# Fitting a minibinder to a RelE/StbE toxin

How can a binder cover a hydrophobic patch that is bordered by lysines and asparagines? It has to bury the nonpolar side chains while leaving the polar groups either a partner or access to water. That is the problem posed by this site on a bacterial addiction module toxin of the RelE/StbE family, where a strand runs beside a helical surface.

Target sequence: MNQYEIIVSKSAAKELSKLPKQVNNKIIKAILALSGDPRPNGAKKLRGISENWRIRIGDYRVIYAVADEILVVDIRKVGHRKDIYE

Starting minibinder, 92 residues: ENNISISALMHVRKLDDGSYRIEAWILIEEGDDSKVDFVNIKIAPGGSRTIPIDGDDVYELTLISADEDDSGMVTLEFDVDGHPLNVRTPLE

The predicted pose of the binder on its target:
Amino acid sequence: MNQYEIIVSKSAAKELSKLPKQVNNKIIKAILALSGDPRPNGAKKLRGISENWRIRIGDYRVIYAVADEILVVDIRKVGHRKDIYE
Amino acid sequence: ENNISISALMHVRKLDDGSYRIEAWILIEEGDDSKVDFVNIKIAPGGSRTIPIDGDDVYELTLISADEDDSGMVTLEFDVDGHPLNVRTPLE
Repeated sequence: MNQYEIIVSKSAAKELSKLPKQVNNKIIKAILALSGDPRPNGAKKLRGISENWRIRIGDYRVIYAVADEILVVDIRKVGHRKDIYE
Repeated sequence: ENNISISALMHVRKLDDGSYRIEAWILIEEGDDSKVDFVNIKIAPGGSRTIPIDGDDVYELTLISADEDDSGMVTLEFDVDGHPLNVRTPLE
């Protein structure tokens, strides 16, 4: 398999820990699936100079950066759609 | 079918005594079933800890090796009830 390393910032990990368990479980599964496909169906590339992407899980959003040269996905932000700029 | 896969989203700190603080969401998948739970443990290479996943299930997690490299990353090799879990992540 193609494998990207998934890393998480302290702030994103803190946001994950605040979520209701069922939502958290779905988001964790979606995040870990990025290791095999960092640009899954429904992922949106965000504007800017960084390779930032967004996926949706229900009312929640995960914003992450992809560094293809080093095979890393960096989880930058997790939050409710109202708290996340798209 | 014996097709169990284990993965984790992990934050790792090295402690003053040479052990690691592991904060992780661990995902265990078997066929169409999956379990996710959060663990926060202290563990040294060669050590083992009993961890609960999804409330009722208990697993033995062993840290087989930890390899810190010059880039500030650590590669951790775990065994979880006979199944591999390997993680490369920044060492805080």

All structures and binding outcomes here are a computer model's predictions, not measurements. Each round changes the best design so far and is compared with it.

## The hydrophobic centre and its lysine border

Round 1 tries L9I/L27P. In the starting design, L9 on the binder's first strand rests against target I6, V8 and I31, while L27 on its second strand meets target K29 and L32. The modelled interface deteriorates sharply, and no reliable bound arrangement emerges. Proline lacks the backbone NH used in strand pairing and may disrupt the sheet, though its effect cannot be separated from that of L9I.

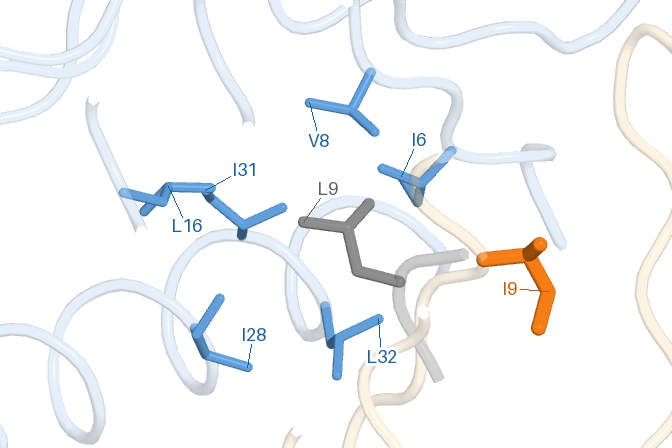
L9I, overlaid on the earlier design's pose, with the old side chain in gray, the new one in orange and target residues including I6, V8 and I31 in blue. In every panel, a dashed line is a polar contact in that particular model; only those that persist from model to model count as bonds in the text.

Round 2 combines S34N/E92K. Binder S34 hydrogen-bonds to target K29, and E92, in a binder loop, grazes target K10. The pair is predicted to weaken binding greatly, leaving no dependable pose. A lysine near target K10 could be repelled, and asparagine may not reproduce serine's hydrogen bond.

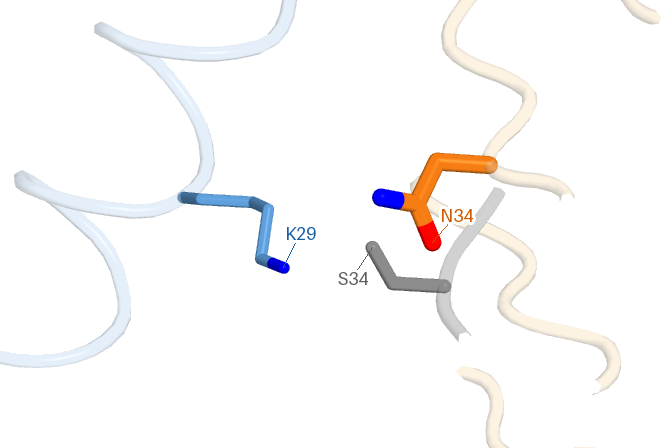
S34N beside target K29.

In round 3, M10Y/H11E alters the first strand, where binder M10 brushes target V8 and binder H11 lies against target K10. Predicted binding is much weaker. The binder cannot be placed with confidence, so there are no contacts to explain the loss or assign it to either change.

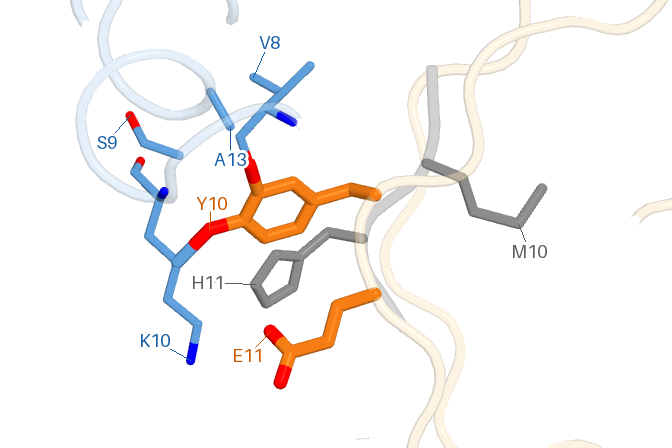
M10Y/H11E with target V8, S9, K10 and A13.

## Along the helical surface

Round 4 makes the single change V36W on the third strand. The valine sits against target N25 and I28, and its backbone hydrogen-bonds to target K21. The modelled interface deteriorates badly. Tryptophan touches target K21, N24, N25 and I28 and bonds to the K21 backbone, and new contacts appear elsewhere, but binder W25 loses its hydrogen bond to target N24. The bulky ring may disturb that neighbour, a reminder that more contact need not mean a better fit.

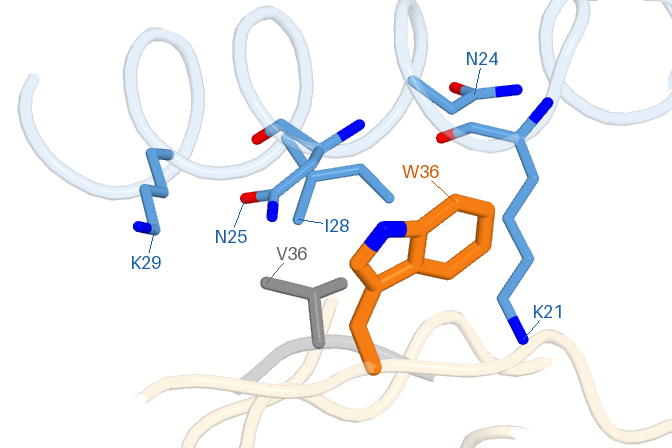
V36W among target K21, N24, N25, I28 and K29.

Round 5 introduces A8M at a first-strand alanine that only skims target L32. This is predicted to weaken binding substantially. Methionine makes the same marginal contact, so the target contacts do not account for the loss.

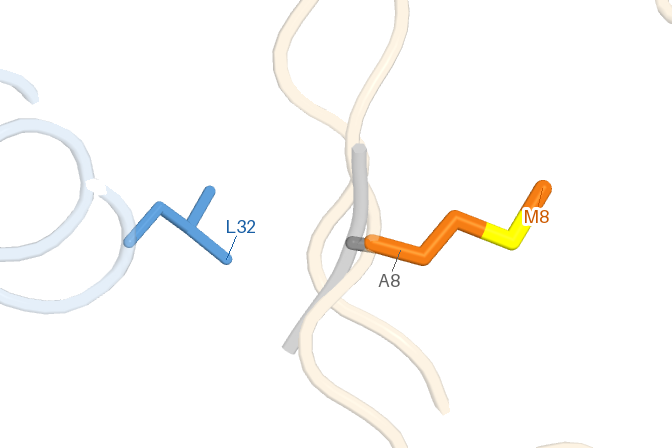
A8M near target L32.

Round 6 pairs V36I/E92R, replacing the valine beside target N25 and I28 and the glutamate at the edge of target K10. A large deterioration of the modelled interface follows. Isoleucine keeps the packing but loses the backbone hydrogen bond to target K21, and binder W25 loses touch with target A13. Arginine still only grazes target K10. Crowding at binder position 36 and repulsion at 92 are both plausible.

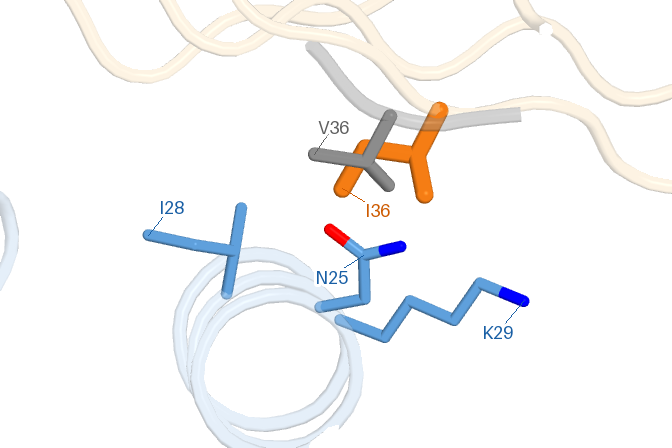
V36I with target N25, I28 and K29.

Round 7 tests L9V/W25F. Binder L9 covers target I6, V8 and I31, while W25, on the binder's second strand, spans target A13, L16, S17 and I28 and bonds to N24. Binding is predicted to weaken severely, and the model settles on no trustworthy complex. Both replacements are smaller, and phenylalanine has no side-chain hydrogen-bond donor, so together they probably leave the centre underfilled.

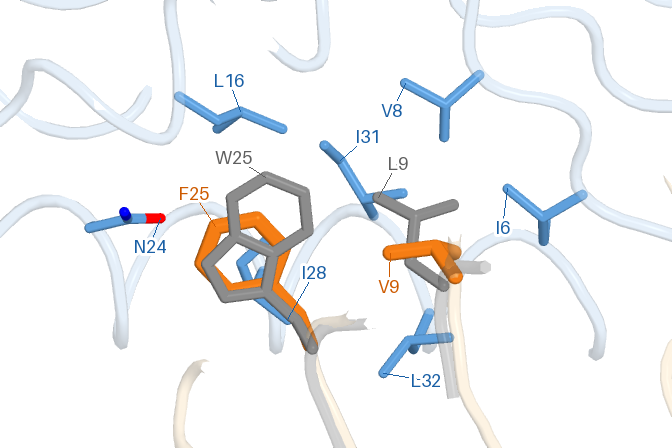
L9V/W25F facing target residues including V8, L16, N24, I28 and I31.

## The target's strand and the rim of the patch

Round 8 brings L27M/P90L. Binder L27 contacts target K29 and L32, and P90, on the binder's seventh strand, contacts target I7. The modelled interface improves, and both changes are carried forward. Each new residue keeps its predecessor's partners, while binder V36 shifts from target N25 to K29. Leucine may suit a strand better than proline, or flexible methionine may fit more easily; this round alone cannot tell which.

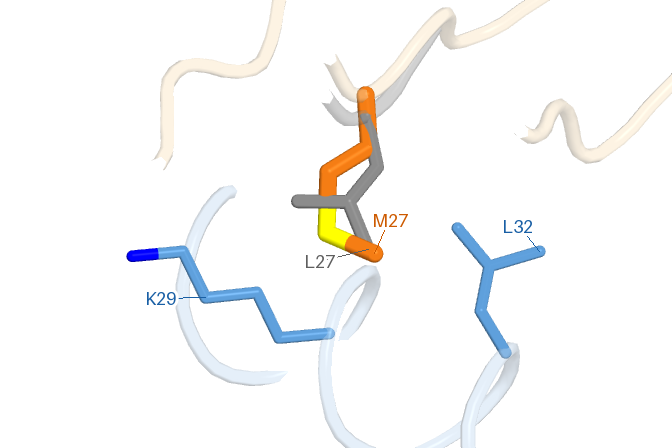
L27M against target K29 and L32.

Round 9 applies H11L to a histidine that now lies against target S9 and K10. The change is predicted to strengthen binding greatly, and it joins the best design so far. Leucine keeps contact with target K10 and trades S9 for V8 and A13. It probably extends the hydrophobic core, since even lysine offers a nonpolar chain beneath its charged tip.

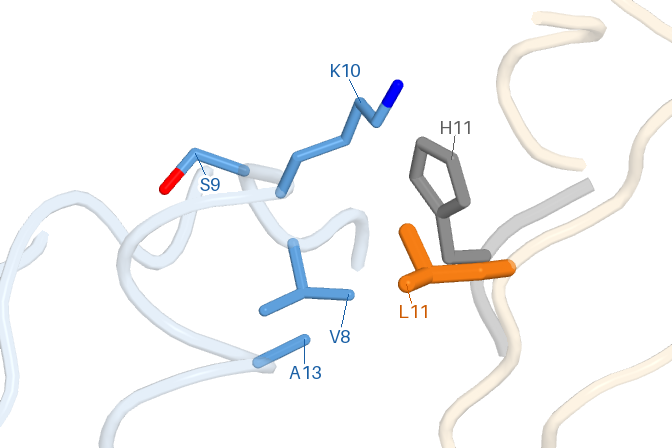
H11L with target V8, S9, K10 and A13.

Round 10 tries V36H/E92Y. At this stage binder V36 bonds to target K21 and touches I28 and K29, while binder E92 rests on target K10. The modelled interface deteriorates. Tyrosine adds a hydrogen bond to the backbone of target V8, but histidine lies against target K21 and N25, giving up the valine's hydrogen bond and its hold on I28. Among other shifts, the salt bridge to target K21 passes from binder D37 to D54, and binder L11 leaves target K10. The losses seem to outweigh the gains.

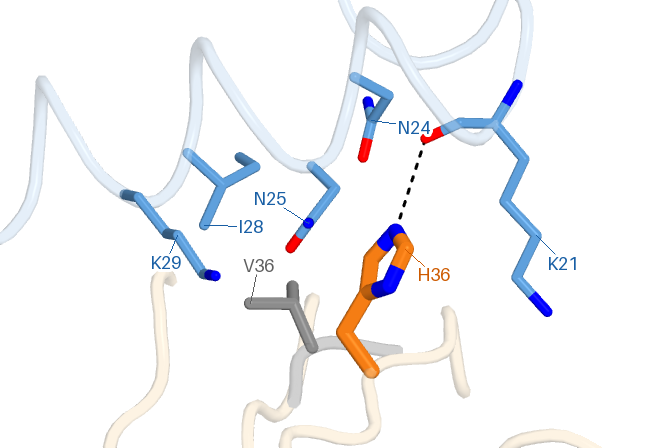
V36H among target K21, N24, N25, I28 and K29.

In round 11, M27I replaces the methionine lying across target K29 and L32. Predicted binding weakens markedly. Isoleucine has the same partners, so the contacts offer no explanation, although branching close to the backbone may fit poorly here.

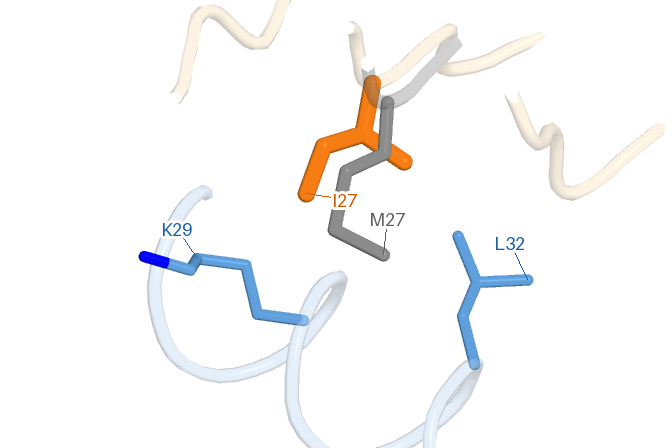
M27I beside target K29 and L32.

Round 12 combines A8V/D37W. Binder A8 hardly reaches target L32, whereas binder D37 forms a salt bridge with target K21. The modelled interface deteriorates steeply. Valine adds no real contact, tryptophan finds no stable partner, and binder L11 loses target A13. Removing the charge pair is a likely cost, but position 8 may contribute, given the earlier result with A8M.

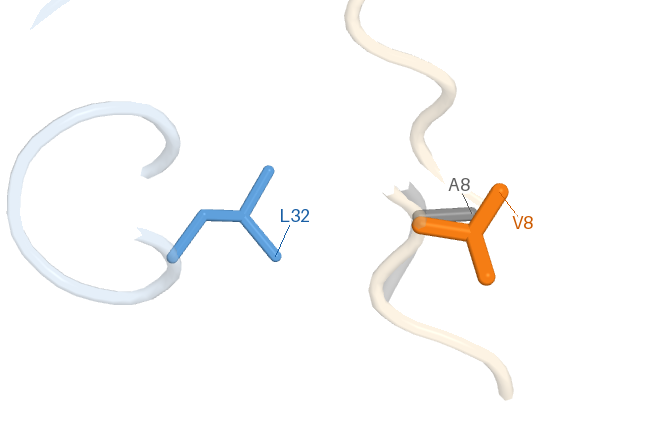
A8V near target L32.

## Across the site, from lysines to core

Round 13 tests L9V/S34E, changing the leucine on target I6, V8 and I31 and the serine bonded to target K29. Together they are predicted to weaken binding. Glutamate forms a salt bridge with target K29, which binder V36 no longer touches. The new valine keeps target V8 and picks up L32 but loses I6 and I31. An exposed salt bridge may be too little to repay lost hydrophobic burial.

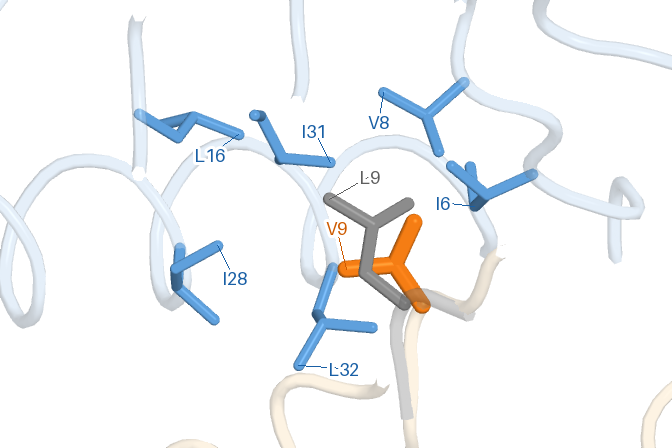
L9V with target residues including I6, V8, I31 and L32.

Round 14 makes M27L, restoring the starting residue where methionine meets target K29 and L32. The modelled interface is essentially unchanged, and the best design so far keeps methionine. Leucine touches the same two residues. Their equivalence here suggests that P90L supplied the gain in round 8.

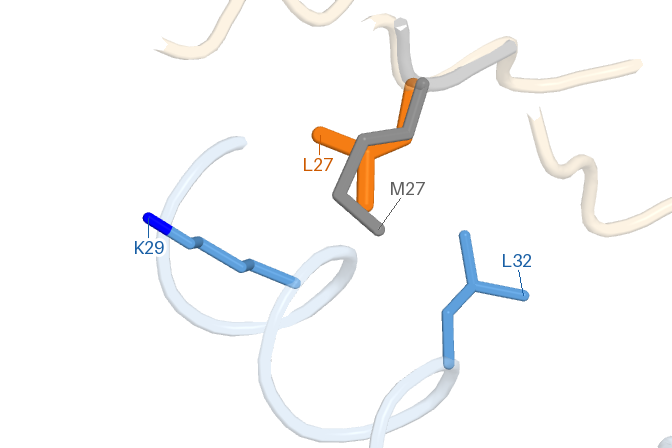
M27L against target K29 and L32.

Round 15 introduces E92Q at the glutamate resting on target K10. Predicted binding holds about level, so glutamate stays. Glutamine makes the same contact without a charge, which implies that a negative charge at this position matters little.

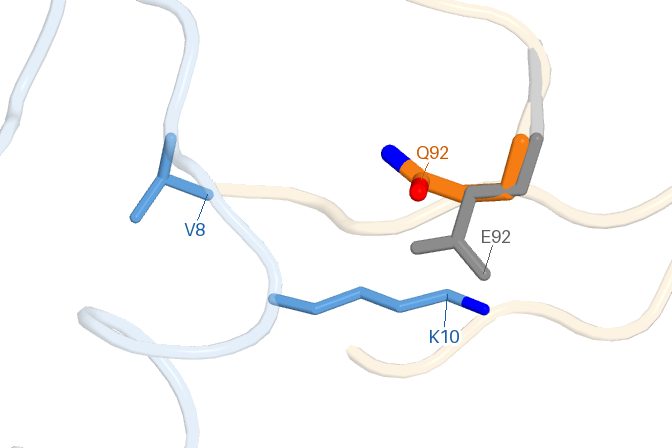
E92Q with target V8 and K10.

Round 16 pairs W25Y/V36A. The tryptophan covers target A13, L16, S17 and I28 and bonds to N24; the valine touches target I28 and K29 and bonds to K21. The modelled interface deteriorates heavily. Both hydrogen bonds survive, but tyrosine reaches only target N24 and I28, alanine loses the valine's packing, and binder S34 lets go of target K29. Those two bonds apparently cannot substitute for nonpolar coverage.

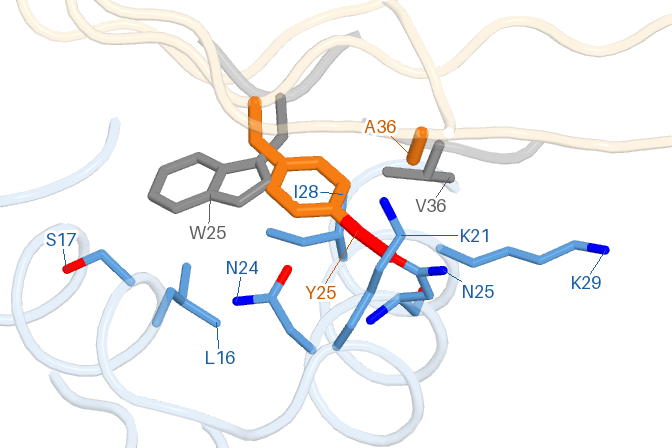
W25Y/V36A facing target residues including L16, S17, K21, N24, I28 and K29.

## The whole interface

The best design overall carries H11L/L27M/P90L. Its interface is modelled with confidence, and it is predicted to bind far more strongly than the starting design.

Final sequence: ENNISISALMLVRKLDDGSYRIEAWIMIEEGDDSKVDFVNIKIAPGGSRTIPIDGDDVYELTLISADEDDSGMVTLEFDVDGHPLNVRTLLE

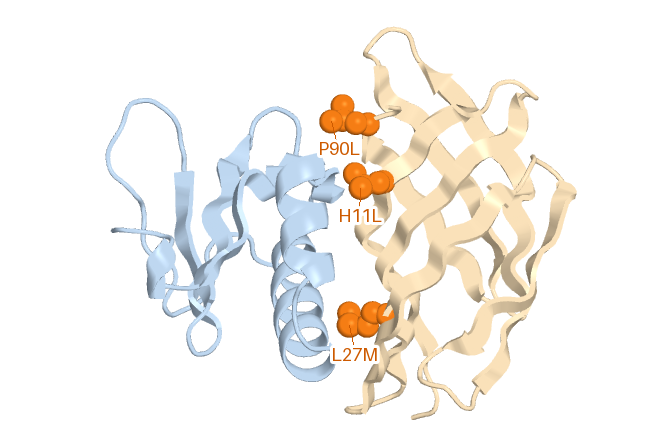
The final complex, with the target in pale blue, the binder in pale orange and the side chains changed by H11L/L27M/P90L as orange spheres.

The predictions favor a hydrophobic face built from closely fitted side chains. On the binder, that means leucine at 9 for target I6, V8 and I31, leucine at 11 for target V8, K10 and A13, and probably leucine at 90 for target I7. Against the helical surface, they favor tryptophan at binder position 25, a compact valine at 36, and methionine or leucine at 27. At the rim, binder S34 and D37 give target K29 and K21 polar partners, while binder position 92 accepts glutamate or glutamine.

The clearest things to avoid, each tested alone, are methionine at binder position 8, isoleucine at 27 and tryptophan at 36. With less certainty, paired changes also argue against shrinking the binder's L9 or W25, putting proline at 27, placing a positive charge at 92 or removing the acid at 37.